The starting design is a nanobody of 125 residues, and the modelling finds no settled way for it to sit on its target, a dihydroneopterin aldolase/epimerase domain-containing protein from Helicobacteraceae. Nothing here is measured in a lab: every structure and every effect comes from computational prediction.

Target sequence: MTLLIEHLKVEAIIGILPEEREKAQTILVDGSFSYVFAGNYLDYVAIKELITQHLISERFGLLEEALVSLHRELKESFEELTEVNLTLKKPDILRDCLVGASLSKHY

Starting nanobody: QVQLQESGGGLVQPGGSLRLSCAASGFTISSYSMGWFRQAPGKEREFVAASNGDGSRTNYADSVKGRFTISTDNAKNTVYLQMNSLNSGDTAVYYCAALSNPYRITPRPERYDYWGQGTQVTVSS

Predicted structure:
Amino acid sequence: MTLLIEHLKVEAIIGILPEEREKAQTILVDGSFSYVFAGNYLDYVAIKELITQHLISERFGLLEEALVSLHRELKESFEELTEVNLTLKKPDILRDCLVGASLSKHY
Amino acid sequence: QVQLQESGGGLVQPGGSLRLSCAASGFTISSYSMGWFRQAPGKEREFVAASNGDGSRTNYADSVKGRFTISTDNAKNTVYLQMNSLNSGDTAVYYCAALSNPYRITPRPERYDYWGQGTQVTVSS
């Protein structure tokens, strides 16, 4: 079973540039969350809120650091997860491209 | 303002049972993830059990699975740790902890925002 969360918008401090450390920016989150279905569905509200609150509270520098940390938090909180794919993008930081990072983990 | 107070510790014989309580004030436990940790003399604080905000998800350290149960009573704003089949390895100070994200369960003590003072559990023959 795979749960999809697409186009999640989170306003948070992220990035290493001086202006990024001072003002929250939009983070676009796309993810897929595969799990063994044994009669219990994975709660997409719980996953969405975990991601949102974690990004807001940690004030990550690198998108890659945020990805590594999110994967750990998700697996710790949802032991049934077998695969997690996450993509984080910063749509407002560059005028001429959309930059981001992605990490996939199998468990 | 946020306070956690453990109680129910004491001396117990091997194979015995004990129930720890953690009374919370200044917040509603259903809006937090709650955890139990323990620390034996000369050792680092180790994870025991955790529960998400609505109690629907729990996690246990391998050393206590099947013997310990975390539960909550929202009316009393209290989280419990039922400890059965105790052995000498369970002797420690037990701490209650709260994490302000009710959706997160984690065994890592550095992630928890608030801590109680601890209650001593001693298992001796």
């Amino acid at each position: 079973m795979t749960l999809l969360i697409e186009h999640l918008k989170v306003e948070a401090i992220i990035g290493i540039l001086p202006e990024e450390r001072e003002k929250a920016q939009t983070i676009l989150v796309d993810g897929s969350f595969s799990y063994v279905f044994a009669g219990n569905y994975l709660d997409y509200v719980a996953i969405k809120e975990l991601i949102t609150q974690h990004l807001i509270s940690e004030r990550f520098g690198l998108l890659e650091e945020a990805l590594v940390s999110l994967h750990r938090e998700l697996k710790e909180s949802f032991e049934e997860l077998t695969e997690v794919n996450l993509t984080l993008k910063k749509p407002d930081i560059l005028r001429d491209c959309l930059v981001g990072a992605s990490l996939s983990k199998h468990y | 303002q946020v306070q956690l107070q453990e109680s129910g510790g004491g001396l117990v014989q091997p194979g015995g049972s004990l129930r720890l309580s953690c009374a919370a004030s200044g917040f509603t436990i259903s809006s937090y993830s709650m955890g139990w940790f323990r620390q034996a003399p000369g050792k680092e604080r180790e994870f025991v059990a955790a529960s998400n905000g609505d109690g629907s998800r729990t996690n246990y350290a391998d050393s206590v699975k099947g013997r310990f149960t975390i539960s909550t009573d929202n009316a009393k704003n209290t989280v419990y740790l039922q400890m059965n089949s105790l052995n000498s390895g369970d002797t420690a100070v037990y701490y209650c902890a709260a994490l302000s994200n009710p959706y997160r369960i984690t065994p890592r003590p550095e992630r928890y925002d608030y801590w109680g003072q601890g209650t001593q559990v001693t298992v001796s023959s």

Numbering runs sequentially along each chain and follows no antibody scheme. All mutations are in the nanobody, and each mutant is compared with the parent sequence, meaning the best design so far.

We begin with R108N in CDR3, where Arg108 has no assignable partner because the parent lacks a reliable pose. After this mutation, the binder is predicted to bind more loosely. A positive charge is gone, but the mutant is also unplaced, so no contact explains the result.

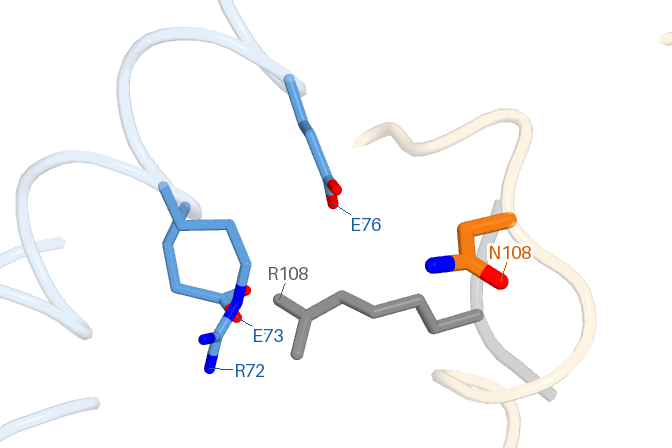
R108N near target Arg72, Glu73 and Glu76, with the old side chain gray, the new one orange and target residues blue. These views use one predicted model apiece and draw its polar contacts as dashes; only those that persist from model to model count as bonds in the text.

Next, R57H in CDR2 joins N101H and Y103N in CDR3, again at positions without defined contacts. For this mutant, the predicted association is disfavored relative to the parent sequence. No pose emerges, and the three effects cannot be separated.

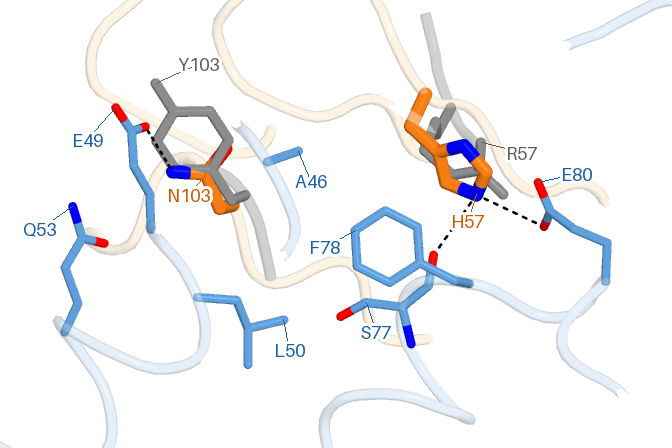
Y103N and R57H, with target Ala46, Glu49, Leu50, Gln53, Ser77, Phe78 and Glu80.

Another combination takes R57H with Y103H and T106Y, whose original partners are equally unknown. Under these mutations, predicted binding is worse, and the placement stays uncertain. Both this mutant and the previous one replace Arg57 and Tyr103, though neither isolates a cause.

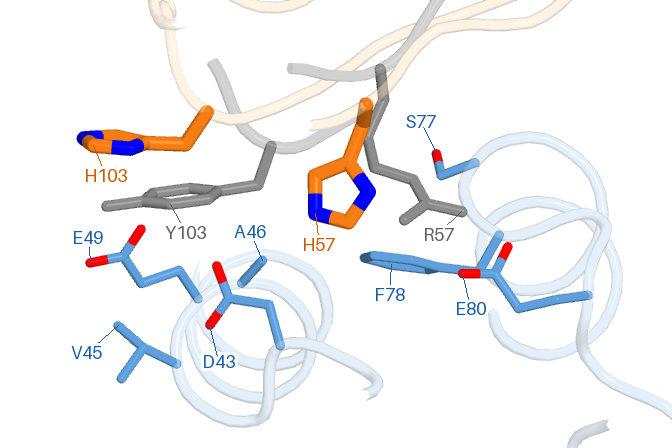
Y103H and R57H, with target Asp43, Val45, Ala46, Glu49, Ser77, Phe78 and Glu80.

I105R swaps the hydrophobic Ile105 of CDR3, not yet located against the target, for a long cation. The variant is predicted to be less able to bind. There is no dependable pose to say why, but added positive charge is evidently not enough in itself.

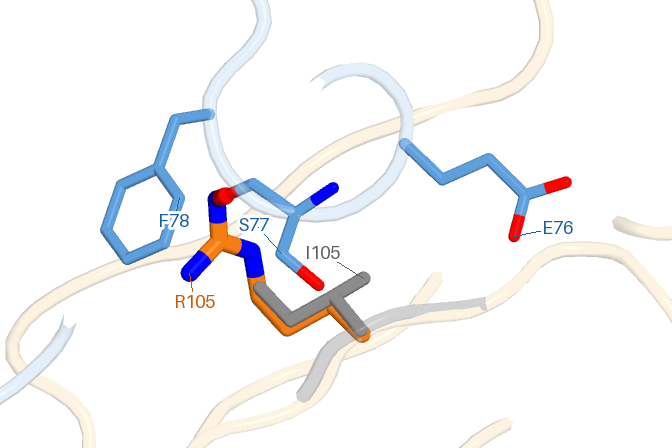
I105R, with target Glu76, Ser77 and Phe78.

Now take R57L and N59A in CDR2 with P102M in CDR3, all without established contacts. After these mutations, the binder is expected to bind more loosely. The loops become more hydrophobic, yet no interface takes shape to account for the loss.

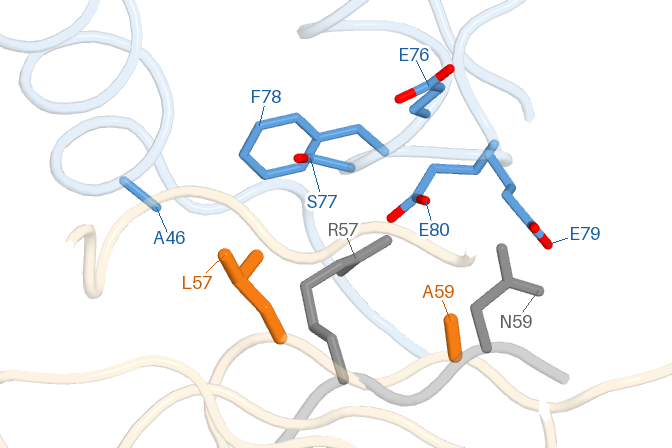
R57L and N59A, with target Ala46, Glu76, Ser77, Phe78, Glu79 and Glu80.

R111H replaces a CDR3 arginine, its partners undetermined, with a shorter and mostly neutral side chain. The computed association is disfavored relative to the parent sequence. Losing the charge may matter, although this mutant has no trustworthy pose either.

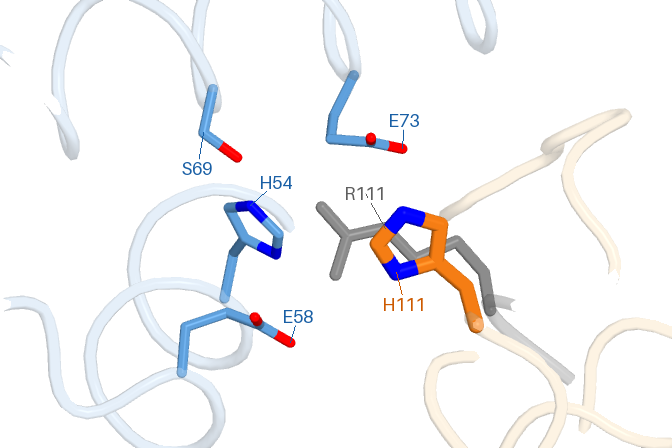
R111H, with target His54, Glu58, Ser69 and Glu73.

N59K puts a lysine in CDR2, where Asn59 has no defined contact. Under this mutation, predicted binding is better. The nanobody now takes a definite pose, with Lys59 forming a salt bridge to target Glu79. A long, positive side chain reaching this acidic loop residue plausibly anchors the complex. This mutant becomes the parent sequence.

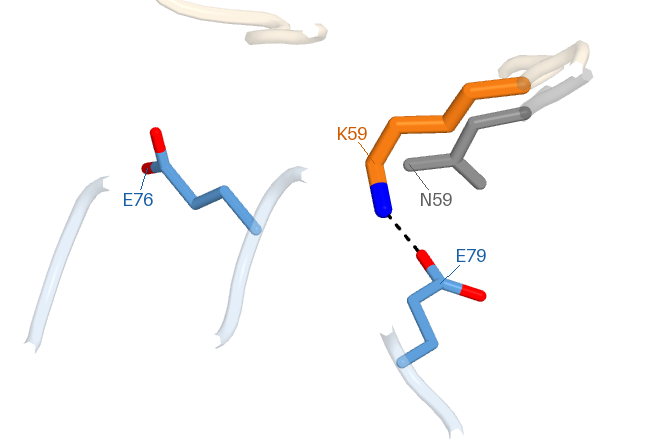
N59K, with target Glu76 and Glu79.

N101L changes Asn101, which rests against target Gln53, to a nonpolar residue of similar size. The variant is expected to be less able to bind. Leu101 still meets Gln53, but binder Tyr103 comes away from target Leu50 and Gln53. The leucine may disturb how this stretch of CDR3 lies on the helix, so Asn101 stays.

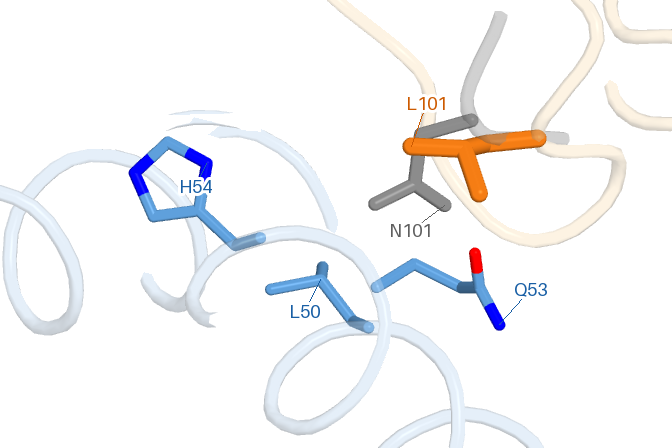
N101L, with target Leu50, Gln53 and His54.

I105L alters Ile105, whose backbone hydrogen-bonds to target Ser77. After this mutation, the binder is predicted to bind about as before. Leu105 keeps that bond and also leans on Ser77, while binder Arg57 gains a hydrogen bond to the Ser77 backbone. A main-chain bond probably tolerates either isomer, and the extra contacts bring no clear gain. The parent sequence is unchanged.

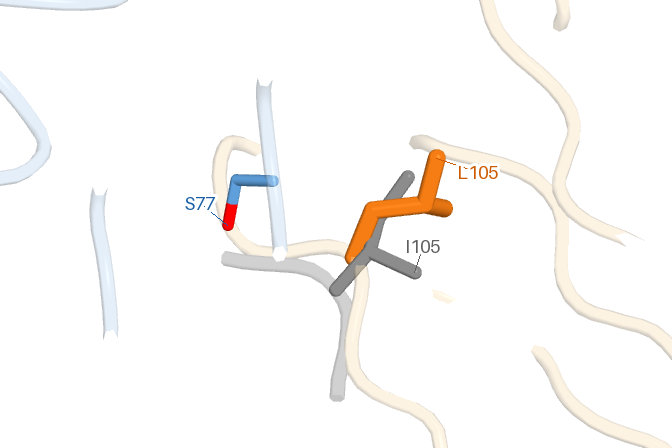
I105L, with target Ser77.

I105L returns alongside S33A and R104M. In the parent, Ser33 of CDR1 has no lasting target contact, Ile105 has its backbone bond to Ser77, and Arg104 lies against target Glu73 in a salt bridge. For this mutant, the predicted association is strongly favored over the parent sequence.

Met104 gives up the salt bridge and nestles against target Leu50, His54 and Glu73. Ala33 remains without a partner, and Leu105 and Arg57 behave as in the single mutant. Binder Asn101 gains a hydrogen bond to the Leu50 backbone, and binder Arg108 now presses on target Glu76. A flexible, nonpolar methionine fitting between helices is an attractive explanation, since I105L alone did little, but no mutant isolates it. All three mutations carry forward.

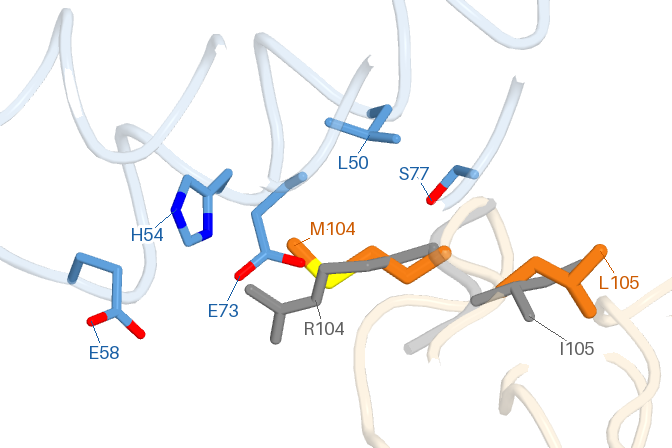
R104M and I105L, with target Leu50, His54, Glu58, Glu73 and Ser77.

Consider M104K, L105Y and R108W together. Met104 and Leu105 hold the contacts just described, while Arg108 bridges to target Glu73 and Glu76 and lies against Glu76 and the like-charged Arg72. Under these mutations, predicted binding is far worse. The defined pose disappears. A charge beside Leu50, two bulky rings and the lost salt bridges could each contribute, and the mutant is dropped.

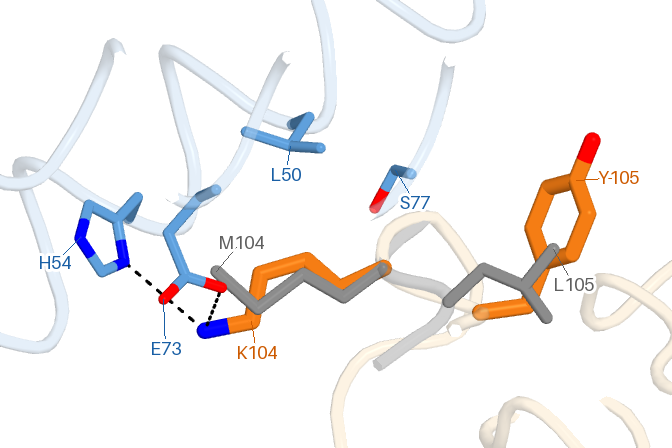
M104K and L105Y, with target Leu50, His54, Glu73 and Ser77.

The next mutant combines K59N, S100E and P109E. Lys59 pairs with target Glu79 and hydrogen-bonds to the Glu76 backbone, Ser100 only grazes target Gln53, and Pro109 has no stable contact. The variant is predicted to be much less able to bind.

Asn59 keeps the hydrogen bond but loses the salt bridge, and the new glutamates gain no partners. Binder Lys65 takes over Glu79 and Pro107 meets Glu76, but Asn101 and Met104 lose their hold on target Leu50, as Tyr103 does on Gln53. Removing a cation while adding two anions probably suits this acidic surface poorly, though the blame cannot be divided. The parent sequence stands.

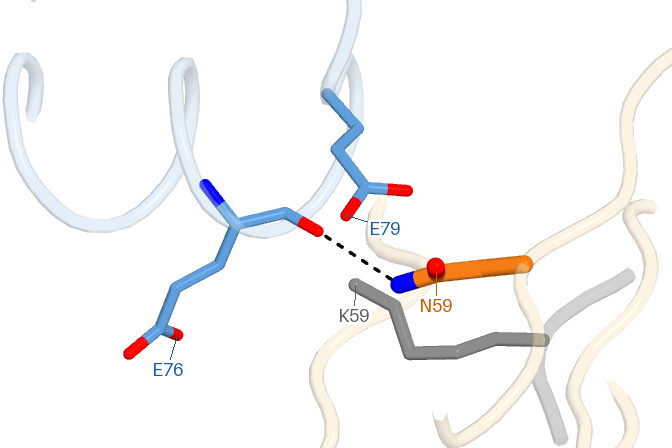
K59N, with target Glu76 and Glu79.

N101D turns the amide of Asn101, hydrogen-bonded to the target's Leu50 backbone, into a carboxylate. After this mutation, the binder is expected to bind far more loosely. Asp101 rests on target Gln53 without that bond. Aspartate has nearly the same shape but its side chain cannot donate a hydrogen bond, and its charge may be unwelcome here. Asn101 is retained.

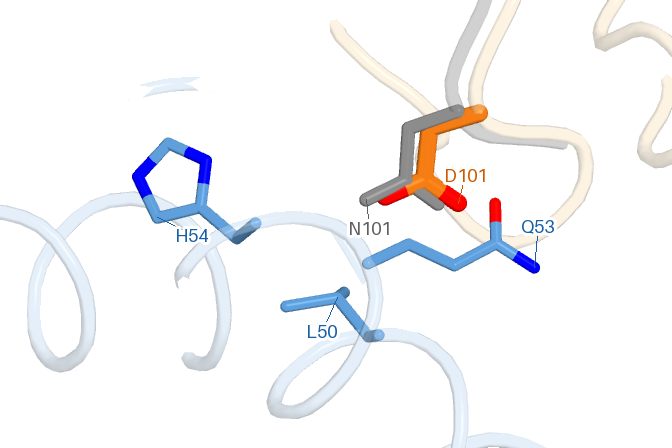
N101D, with target Leu50, Gln53 and His54.

T106G removes the side chain of Thr106, which hydrogen-bonds to target Glu76. The computed association is roughly on par with that of the parent sequence. Gly106 merely brushes Glu76, while binder Pro107 settles against it. Either the bond is worth little or the new packing compensates, and the parent keeps its threonine.

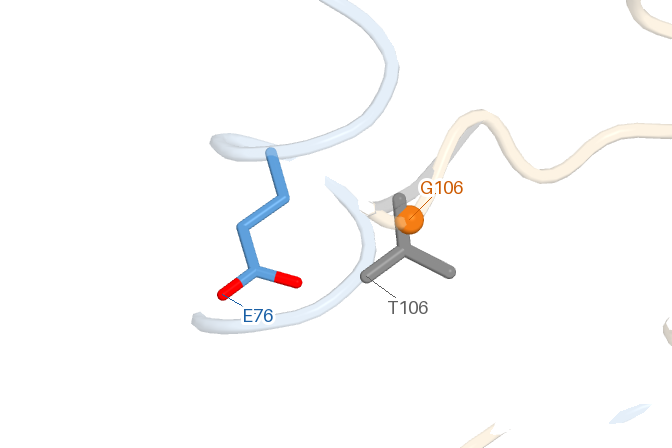
T106G, with target Glu76.

N52S shortens Asn52, a CDR2 residue with no persistent target contact. Under this mutation, predicted binding is better. Ser52 has no such contact either. Binder Asn101 gains packing on target Leu50, whereas Arg57 loses its bond to Ser77 and Tyr103 leaves Leu50 and Gln53. These shifts do not explain the gain, which may come indirectly from loop shape. N52S joins the parent sequence.

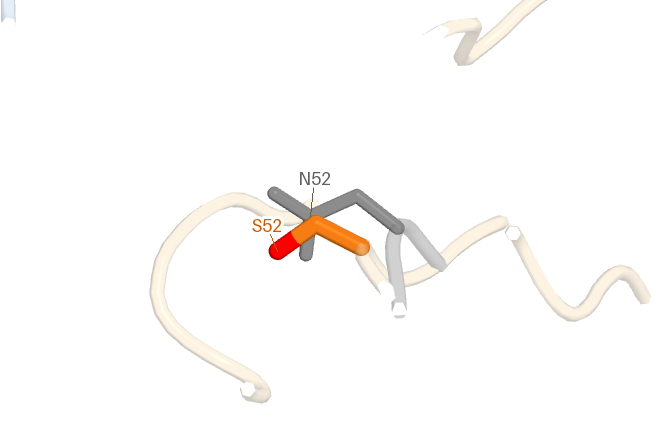
N52S, with no target residue close enough to be drawn.

N101R lengthens Asn101, which now lies against target Leu50 and Gln53 and bonds to the Leu50 backbone. The variant is expected to be less able to bind. Arg101 instead hydrogen-bonds to target His54 and forms a salt bridge with Glu58, while binder Met104 slips off Leu50. As with leucine and aspartate, the replacement seems unable to match the fit of a small neutral amide, so asparagine remains.

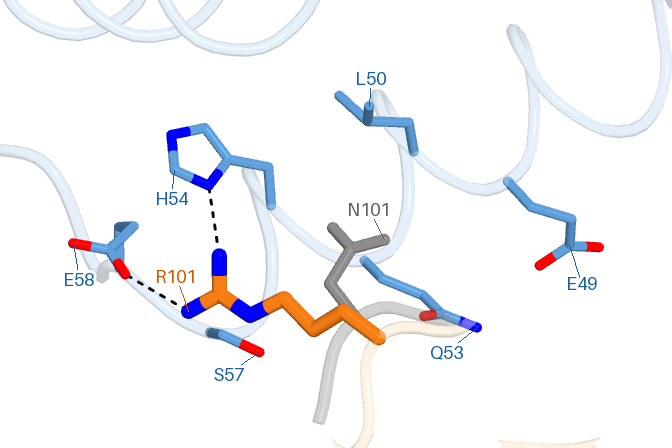
N101R, with target Glu49, Leu50, Gln53, His54, Ser57 and Glu58.

P102Y replaces Pro102, which makes only glancing contact with target Gln53. After this mutation, the binder is predicted to bind far more loosely. Tyr102 lies against Gln53 and hydrogen-bonds to it through the backbone, so the added contacts do not explain the loss. Proline restricts the main chain and may be holding CDR3 in a useful shape.

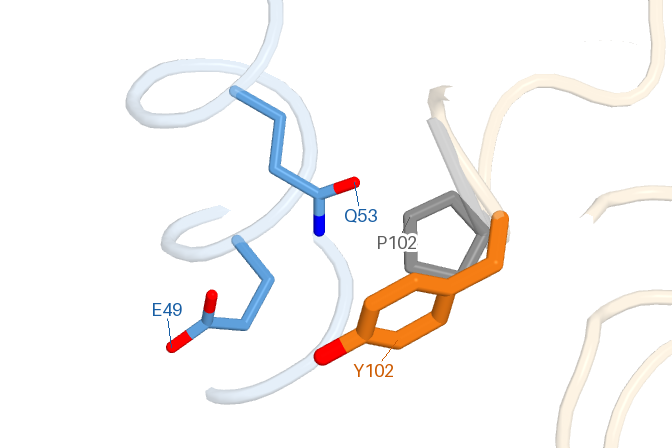
P102Y, with target Glu49 and Gln53.

The best design overall is the parent sequence established by N52S, carrying S33A, N52S, N59K, R104M and I105L. It has a well-defined modelled interface and is predicted to bind far better than the start.

Final nanobody: QVQLQESGGGLVQPGGSLRLSCAASGFTISSYAMGWFRQAPGKEREFVAASSGDGSRTKYADSVKGRFTISTDNAKNTVYLQMNSLNSGDTAVYYCAALSNPYMLTPRPERYDYWGQGTQVTVSS

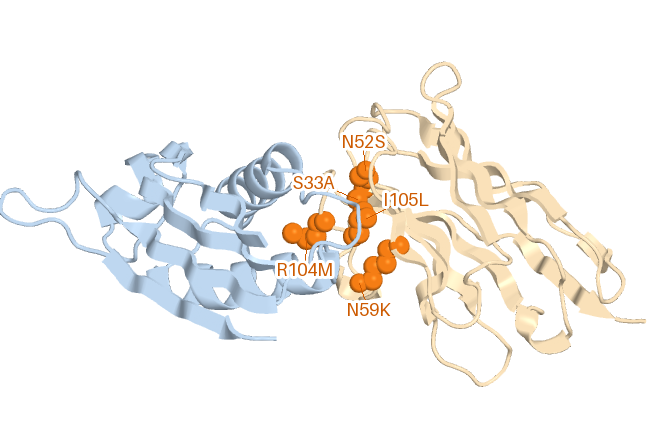
The whole final complex, with the target pale blue, the binder pale orange and side chains that differ from the start as orange spheres.

What does this target want? The predictions favor positive side chains placed at its glutamates. In CDR2, Lys59 pairs with target Glu79, and Arg57 pairs with Glu80 while resting on Phe78. In CDR3, Arg108 bridges to target Glu73 and Glu76, and Arg111 to Glu58 and Glu73.

Around target Leu50, the predictions favor uncharged residues: a small amide at binder position 101 for the backbone hydrogen bond, and probably a flexible hydrophobe such as Met104. Binder Tyr103 covers target Ala46 and Glu49, and Pro107 lies on Glu76. Proline is preferred to tyrosine at 102, and serine to asparagine at 52. Position 105 accepts leucine or isoleucine while its backbone binds target Ser77, and 106 tolerates glycine.

The predictions argue against adding acidic residues to CDR3, removing the interface cations or replacing Asn101. They also warn against judging a mutation by its new contacts alone, since a fresh salt bridge or hydrogen bond can accompany weaker predicted binding.